# Nanobody substitutions against a DUF1797 family protein

The target was a DUF1797 family protein from the Terrabacteria group.

Target sequence: MDKSELSAILKRLEAMRTTEATEVQSRRFEKEGVQRGQVAYDPATSTYTLQEFNPDQTFEFDNIDLVAIELYDLLTDN

Starting nanobody, numbered sequentially: AVQLQASGGGFVQPGGSLRLSCAASGFTVIDYLMGWFRQAPGKEREFVSAITAGGGNTYYADSVKGRFTISRDNSKNTVYLQMNSLRAEDTATYYCAAGDKARGFRESDFYWGQGTQVTVSS

Folding the sequences together gives this model.
């Protein structure tokens, strides 16, 4: 299990929180050139939304650590 | 009914070890995200560790990484937290919790166990 992949995911999620914009921030996550998910962060509610693709599902998180682990799980095809 | 029973807390000196257990009933732990959280007096509850459904990927808060290990024993429907190299700042009530994708992963959506007290003091 590549420790650097999880750390990179967490850094990207943390960066979404440190923007000064009041708008929803969104980031795409890919595996092997295919978009597997998209994470949106709403600073007004401090909420992350993970949209998974194929099958399409959407989940809300109020804890950055939990979204990091679920996103990592998605990208490692577990 | 869904129940989570956390146990294994106690009083230990700095540098010591404890193993917490979270026995589940009413659901199967392999199907859920299982997590440990803790709350010290006067502080907000904080995330400690989690293990994902199915494949069992593990995740740790930075403050415990390298010292704590989460594990799952599916035959006993139980999740463990092995805590090594304990420090005074680890003193807290430790809670286990279960999250289901279908319900969502907000902490208010989780099933929560009773806490077990861990006290680290010389």
């Amino acid at each position: 299990m590549d420790k650097s992949e999880l750390s990179a995911i967490l850094k990207r999620l943390e960066a979404m929180r440190t923007t000064e914009a009041t708008e929803v921030q969104s980031r795409r996550f890919e595996k092997e050139g295919v978009q597997r998910g998209q994470v949106a962060y709403d600073p007004a509610t401090s909420t992350y939304t993970l949209q998974e693709f194929n099958p399409d599902q959407t989940f809300e998180f109020d804890n950055i650590d939990l979204v990091a682990i679920e996103l990592y799980d998605l990208l490692t095809d577990n | 009914a869904v129940q989570l029973q956390a146990s294994g807390g106690g009083f230990v000196q700095p540098g010591g070890s404890l193993r917490l257990s979270c026995a589940a009933s009413g659901f199967t732990v392999i199907d859920y995200l299982m997590g440990w959280f803790r709350q010290a007096p006067g502080k907000e509850r904080e995330f400690v560790s989690a293990i994902t459904a199915g494949g069992g990927n593990t995740y740790y808060a930075d403050s415990v990484k390298g010292r704590f290990t989460i594990s799952r024993d599916n035959s006993k429907n139980t999740v463990y937290l092995q805590m090594n190299s304990l420090r005074a700042e680890d003193t807290a009530t430790y809670y286990c919790a279960a999250g289901d994708k279908a319900r969502g992963f907000r902490e208010s959506d989780f099933y929560w166990g009773q806490g077990t007290q861990v006290t680290v003091s010389s």

All structures and binding effects described here were predicted by a model, not measured in experiments.

## Trial 1: Gly55 to Asn, Phe105 to Tyr

The binder's Gly55, in CDR2, had no steady contact. Phe105, in CDR3, lay against target Phe59, Phe61 and Glu70 and paired backbones with Glu60. Computed binding went down, and the starting design remained the running best. The variant could not be placed reliably, leaving the cause unclear.

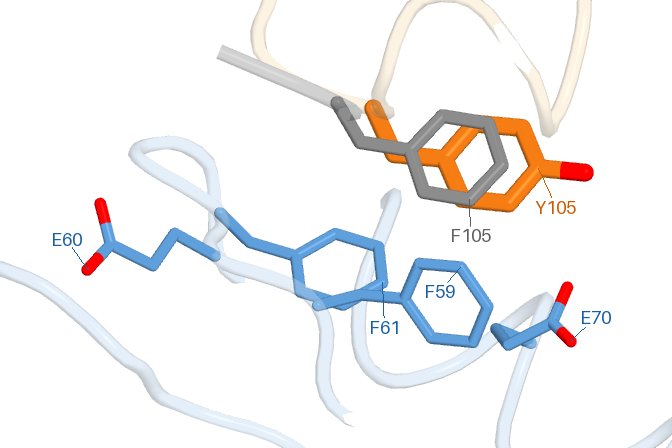
Phe105 to Tyr, with the old side chain gray, the new one orange, and target Phe59, Glu60, Phe61 and Glu70 blue. Dashes in these pictures mark polar contacts in a single prediction; the text goes by what most predictions agree on, which may be fewer bonds.

## Trial 2: Asn57 to Phe, Tyr59 to Lys

In CDR2, Asn57 touched target Tyr72 and hydrogen-bonded to Asp73, while Tyr59 touched target Leu6, Ala68 and Ile69 and hydrogen-bonded to Asp65. Predicted affinity was far lower. No dependable structure emerged, but phenylalanine's inability to hydrogen-bond to Asp73 may have contributed.

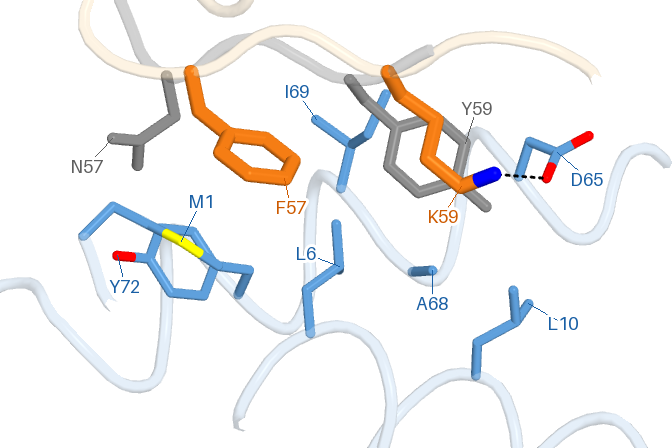
Asn57 to Phe and Tyr59 to Lys near target Leu6, Asp65, Ile69 and Tyr72.

## Trial 3: Lys101 to Arg, Ala102 to Ser

In CDR3, Lys101 formed salt bridges with target Glu52 and Glu70 and touched Phe59. Binder Ala102 had no steady partner. Computed binding was essentially unchanged, and neither substitution was kept. Arginine retained lysine's contacts and added a hydrogen bond to target Gln57, while serine stayed unengaged.

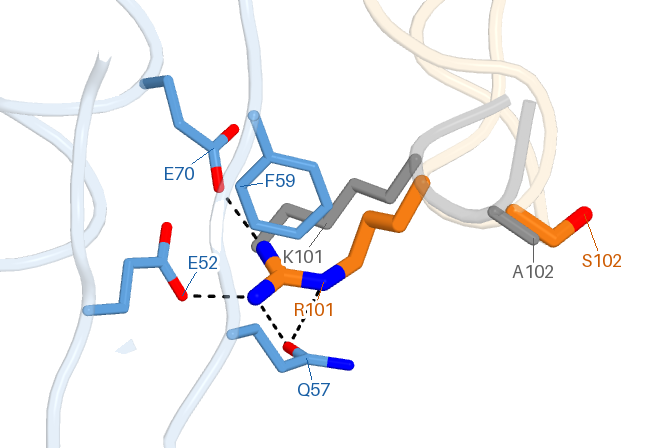
Lys101 to Arg and Ala102 to Ser near target Glu52, Gln57, Phe59 and Glu70.

## Trial 4: Lys101 to Gln, Phe105 to Tyr

Lys101 bridged target Glu52 and Glu70, and binder Phe105 met target Phe59 and Phe61. By the model, this variant was less likely to bind. Its placement was uncertain, and either the lost charge or the added hydroxyl could have been responsible.

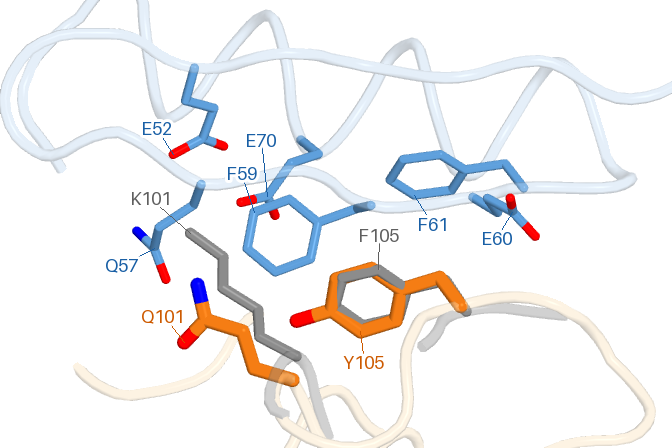
Lys101 to Gln and Phe105 to Tyr near target Glu52, Phe59, Phe61 and Glu70.

## Trial 5: Asn57 to Ser, Tyr59 to Gln

Asn57 and Tyr59 hydrogen-bonded to target Asp73 and Asp65, respectively. Computed binding went up, making this the running best. Both bonds survived, Ser57 reached target Ile69, and binder Thr52 gained a hydrogen bond to Asp73. Smaller side chains may have seated CDR2 better on the helix, although Lys101 lost its bridge to target Glu70.

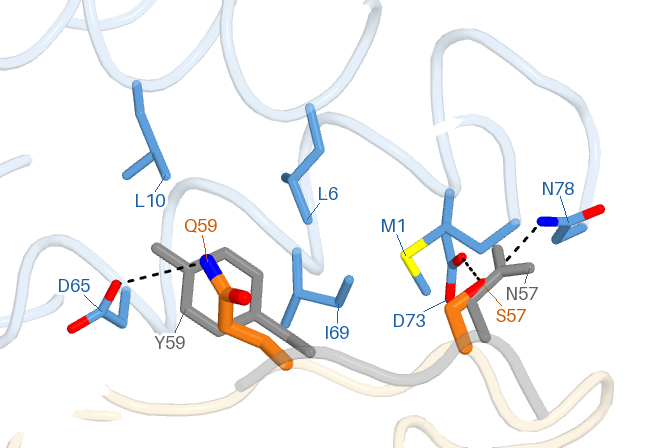
Asn57 to Ser and Tyr59 to Gln near target Asp65, Ile69 and Asp73.

## Trial 6: Phe105 to Tyr, Phe110 to Gly

Phe105 rested against target Phe59 and Phe61, and Phe110, also in CDR3, against target Leu66. Predicted affinity fell sharply. The model settled on no clear complex, but glycine presumably removed hydrophobic cover from Leu66.

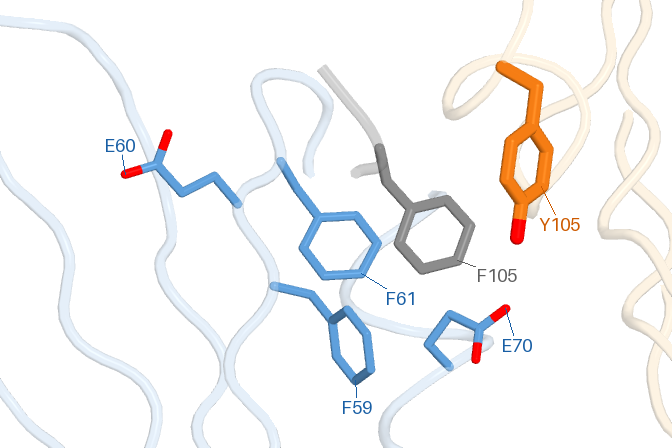
Phe105 to Tyr, overlaid on the earlier design's pose, near target Phe59, Phe61 and Glu70.

## Trial 7: Arg106 to Gln, Phe110 to Val

Arg106, in CDR3, formed a salt bridge with target Glu60, hydrogen-bonded to Thr47 and touched Asp62. Binder Phe110 covered target Leu66. The model rated this variant far less likely to bind and could not position it reliably. Lost charge and reduced hydrophobic bulk were both plausible causes.

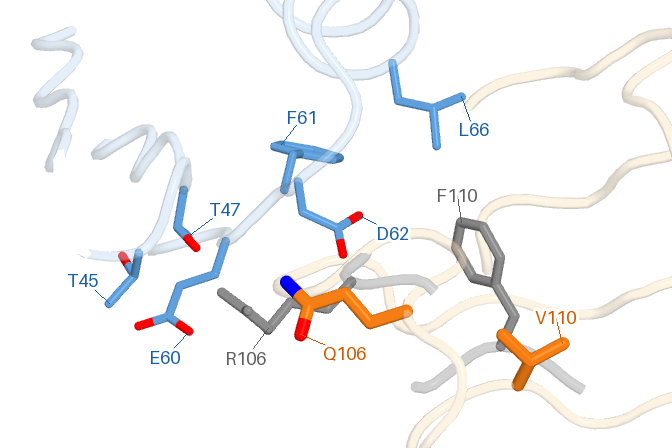
Arg106 to Gln and Phe110 to Val near target Thr47, Glu60, Asp62 and Leu66.

## Trial 8: Phe105 to Ile

The ring of Phe105 contacted target Phe59, Phe61 and Glu70. This substitution alone sent computed binding far down. No trustworthy structure resulted, but a shorter, branched side chain probably could not replace the ring against those aromatic neighbours.

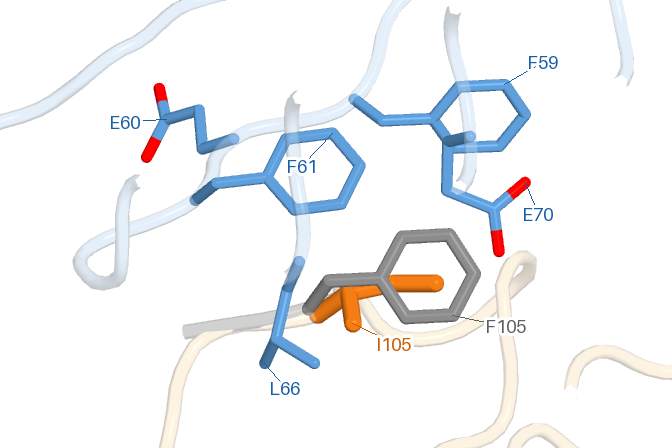
Phe105 to Ile near target Phe59, Phe61, Leu66 and Glu70.

## Trial 9: Ser57 to Thr

Ser57 touched target Ile69 and Tyr72 and hydrogen-bonded to Asp73. Predicted affinity was higher, and Thr57 entered the running best. It kept those contacts and added a hydrogen bond to target Asn78. Its extra methyl group may also have improved the fit.

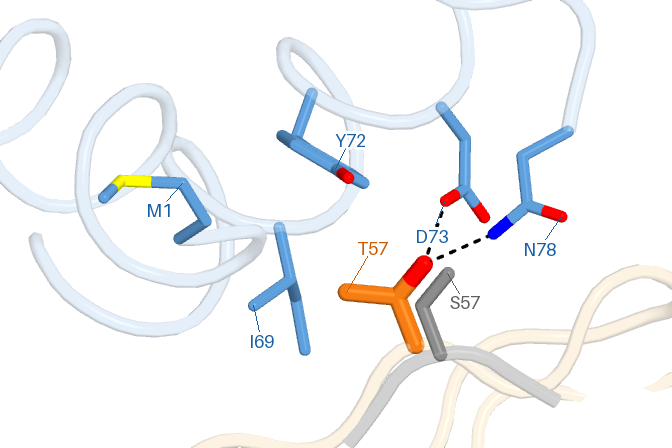
Ser57 to Thr near target Ile69, Tyr72, Asp73 and Asn78.

## Trial 10: Phe105 to Met, Arg106 to Trp

Phe105 and Arg106 lay along target Phe59 through Asp62. Computed binding dropped steeply. Methionine kept target Phe61 and the backbone bond to Glu60 but lost Phe59 and Glu70. Tryptophan still touched target Thr47, Glu60 and Asp62, without a positive charge. Either deficit could have mattered.

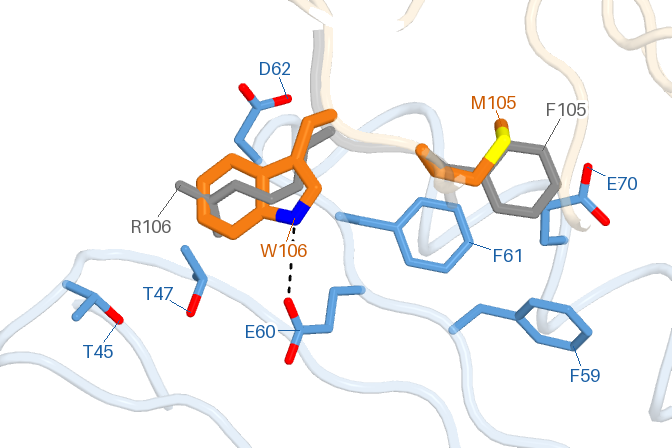
Phe105 to Met and Arg106 to Trp near target Thr47, Phe59, Glu60, Phe61 and Asp62.

## Trial 11: Thr57 to Tyr, Thr58 to Ile

Thr57 hydrogen-bonded to target Asp73 and Asn78, while its CDR2 neighbour Thr58 only grazed target Leu6 and Ile69. Predicted affinity was much lower. The geometry was unresolved, though the result echoed trial 2 in suggesting little room for a ring at position 57.

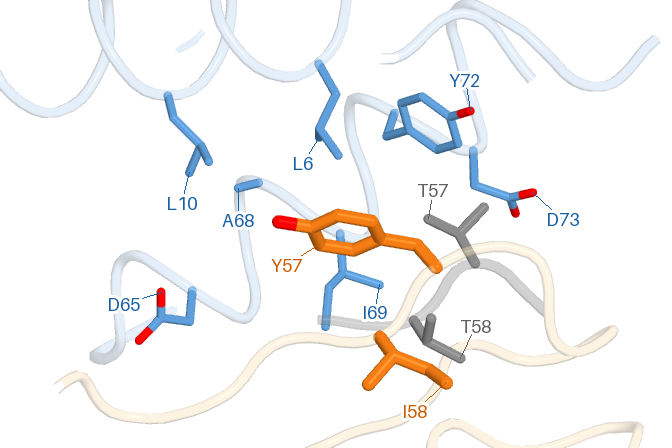
Thr57 to Tyr and Thr58 to Ile near target Leu6, Ile69, Tyr72 and Asp73.

## Trial 12: Thr58 to Tyr, Lys101 to Arg

Thr58 hardly reached the target, and Lys101 by now touched only target Phe59. The variant was more likely to bind, by the model, and became the running best. Tyr58 met target Met1 and Lys3, and Arg101 restored the bridges to target Glu52 and Glu70, although binder Gln59 lost its hydrogen bond to target Asp65. Either substitution could have supplied the gain.

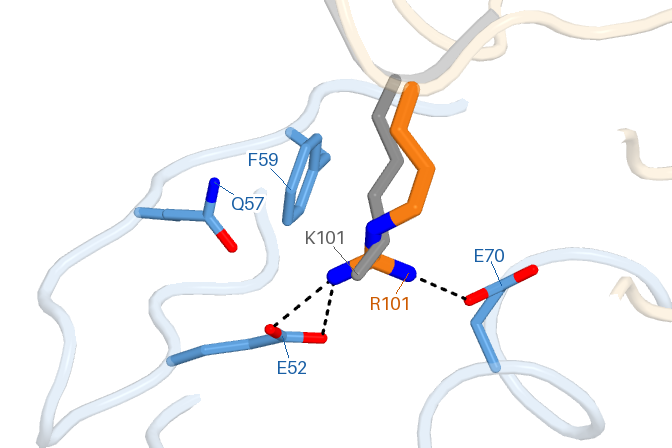
Lys101 to Arg near target Glu52, Gln57, Phe59 and Glu70.

## Trial 13: Thr52 to Arg, Glu107 to Lys

Thr52, in CDR2, touched target Ile69 and hydrogen-bonded to Asp73. Glu107, in CDR3, made a backbone hydrogen bond with target Asp62 despite their like charges. Computed binding went down. Arg52 formed salt bridges with target Glu70 and Asp73, as did Lys107 with Asp62, so the new contacts did not explain the decline.

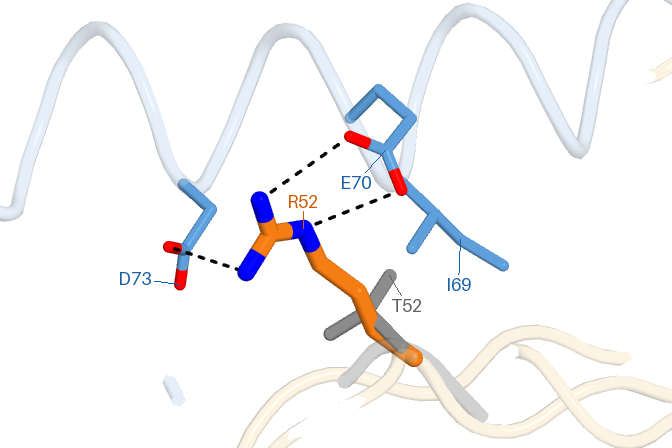
Thr52 to Arg near target Ile69, Glu70 and Asp73.

## Trial 14: Thr52 to Tyr

Thr52 sat against target Ile69, hydrogen-bonded to Asp73. With tyrosine, predicted affinity was far lower. The hydrogen bond moved to target Glu70, which lost contact with binder Leu33 and Phe105. Bulk here probably disturbed neighbouring packing, as arginine had also separated Leu33 from Glu70.

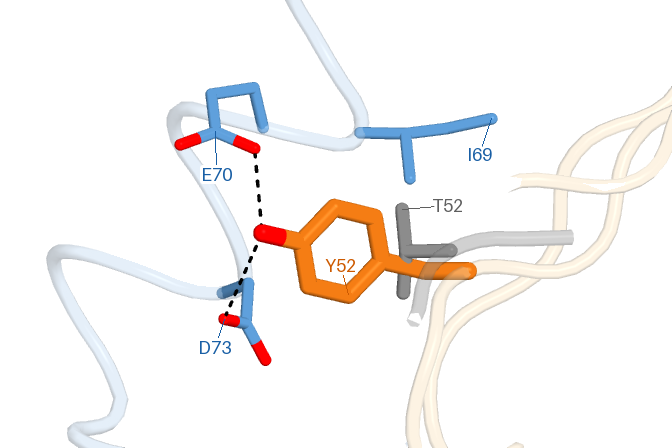
Thr52 to Tyr near target Ile69, Glu70 and Asp73.

## Trial 15: Gly55 to Asn, Glu107 to Tyr

Gly55 only brushed target Asn78, and Glu107 held its negative charge near target Asp62. Computed binding rose, and both substitutions joined the running best. Asn55 touched target Asp73, while Tyr107 kept the backbone bond and lay against target Asp62 and Asn63. Binder Arg106 gained a salt bridge with Asp62. Relief of repulsion may have helped, though neither substitution was tested alone.

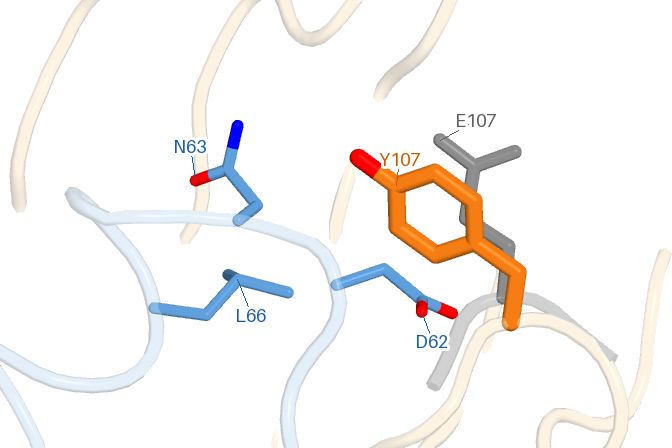
Glu107 to Tyr near target Asp62, Asn63 and Leu66.

## Trial 16: Tyr58 to Gln, Arg106 to Lys

Tyr58 contacted target Met1 and Lys3, and Arg106 bridged target Glu60 and Asp62. By the model, binding became far less likely. Gln58 made only glancing contact, and Lys106 lost the salt bridges despite its charge. Both losses probably counted.

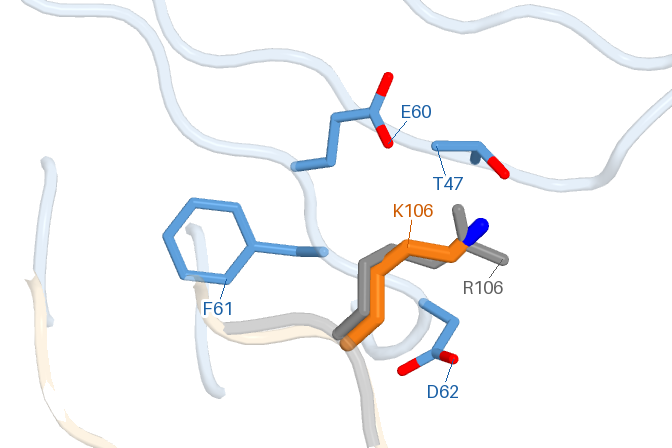
Arg106 to Lys near target Thr47, Glu60, Phe61 and Asp62.

## Trial 17: Leu33 to Asp

Leu33, in CDR1, rested against target Leu66 and Glu70. Computed binding went down sharply. Aspartate put a negative charge beside Glu70, and the binder shifted, with its framework Phe47 leaving target Asn63 and Leu66. Repulsion and lost hydrophobic contact were the likely causes.

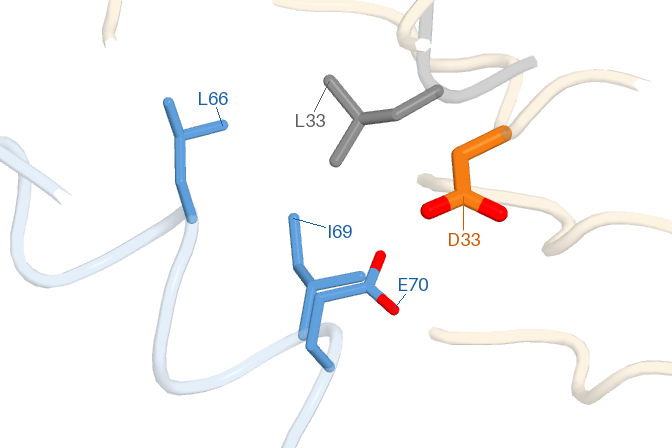
Leu33 to Asp near target Leu66, Ile69 and Glu70.

## Trial 18: Tyr58 to Trp, Gln59 to Arg

Tyr58 touched target Met1 and Lys3, and Gln59 touched target Asp65. Predicted affinity was lower. Arg59 formed salt bridges with target Asp2 and Asp65, while Trp58 kept Met1 but lost Lys3. That loss, or the cost of accommodating arginine, may have outweighed the new bridges.

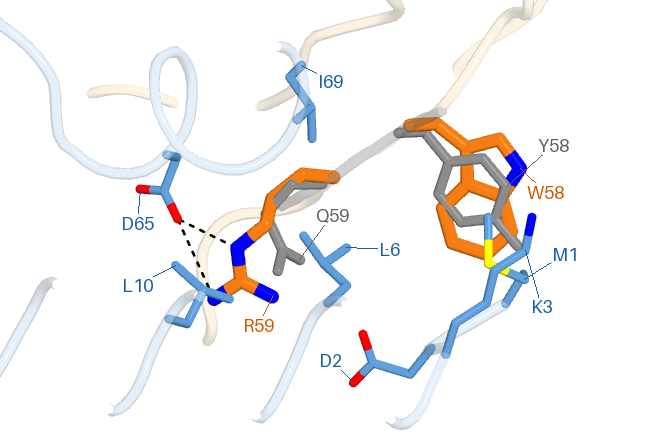
Tyr58 to Trp and Gln59 to Arg near target Met1, Asp2, Lys3 and Asp65.

## Trial 19: Tyr58 to Val, Arg106 to Lys

Tyr58 lay against the target's N-terminus, and Arg106 paired with target Glu60 and Asp62. Computed binding went down, leaving the running best in place. Valine scarcely reached the target, and lysine again made no salt bridges. The contacts did not explain why the drop was milder than with Gln58.

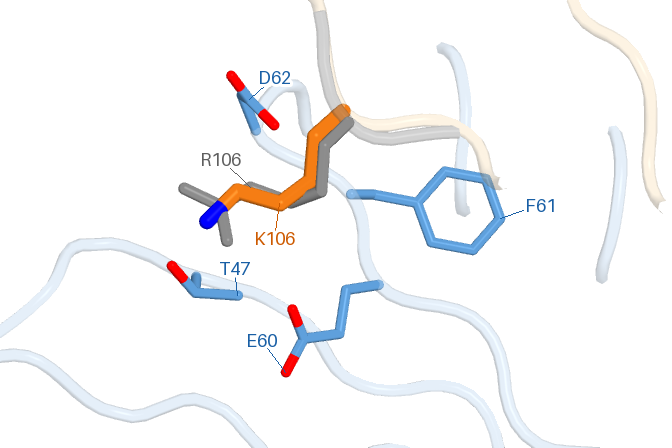
Arg106 to Lys beside target Thr47, Glu60, Phe61 and Asp62.

## The final design

The overall best came from trial 15, with far higher predicted affinity than the start and a confidently modelled interface. It carried Gly55 to Asn, Asn57 to Thr, Thr58 to Tyr, Tyr59 to Gln, Lys101 to Arg and Glu107 to Tyr.

Final sequence: AVQLQASGGGFVQPGGSLRLSCAASGFTVIDYLMGWFRQAPGKEREFVSAITAGNGTYQYADSVKGRFTISRDNSKNTVYLQMNSLRAEDTATYYCAAGDRARGFRYSDFYWGQGTQVTVSS

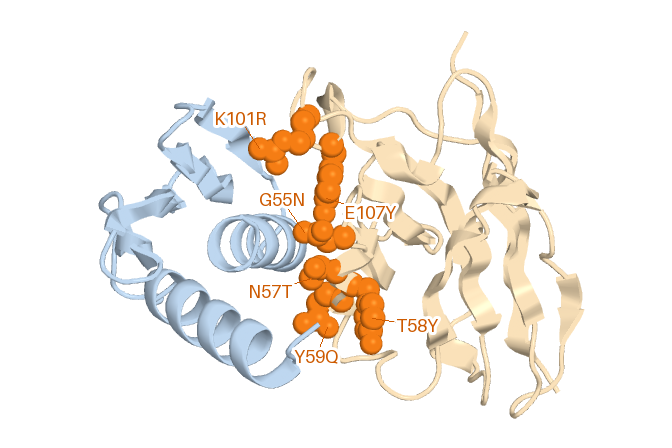
The final complex, with the target pale blue, the binder pale orange and the substituted side chains as orange spheres.

## What the predictions favored

Along the target's strand at Phe59 to Phe61, the predictions favored a CDR3 with Phe105 against the aromatic rings, Arg106 reaching target Glu60 and Asp62, and a positive residue at 101 for target Glu52 and Glu70. Neutral Tyr107 suited the surface beside Asp62, while hydrophobic Leu33 and Phe110 joined framework Phe47 in covering target Leu66.

Against the target helix bearing Ile69 and Asp73, they favored small hydrogen-bonding threonines at binder positions 52 and 57. Asn55, Tyr58 and Gln59 completed this CDR2 surface, although they, like Arg101 and Tyr107, arrived only in paired substitutions.

The predictions argued against bulk at 52 or 57, negative charge at 33, and replacing Phe105. Variants that replaced Tyr58, Arg106 or Phe110, or put a positive charge at 59, also fared worse, always alongside another substitution. Extra salt bridges to this acidic surface did not by themselves ensure higher predicted affinity.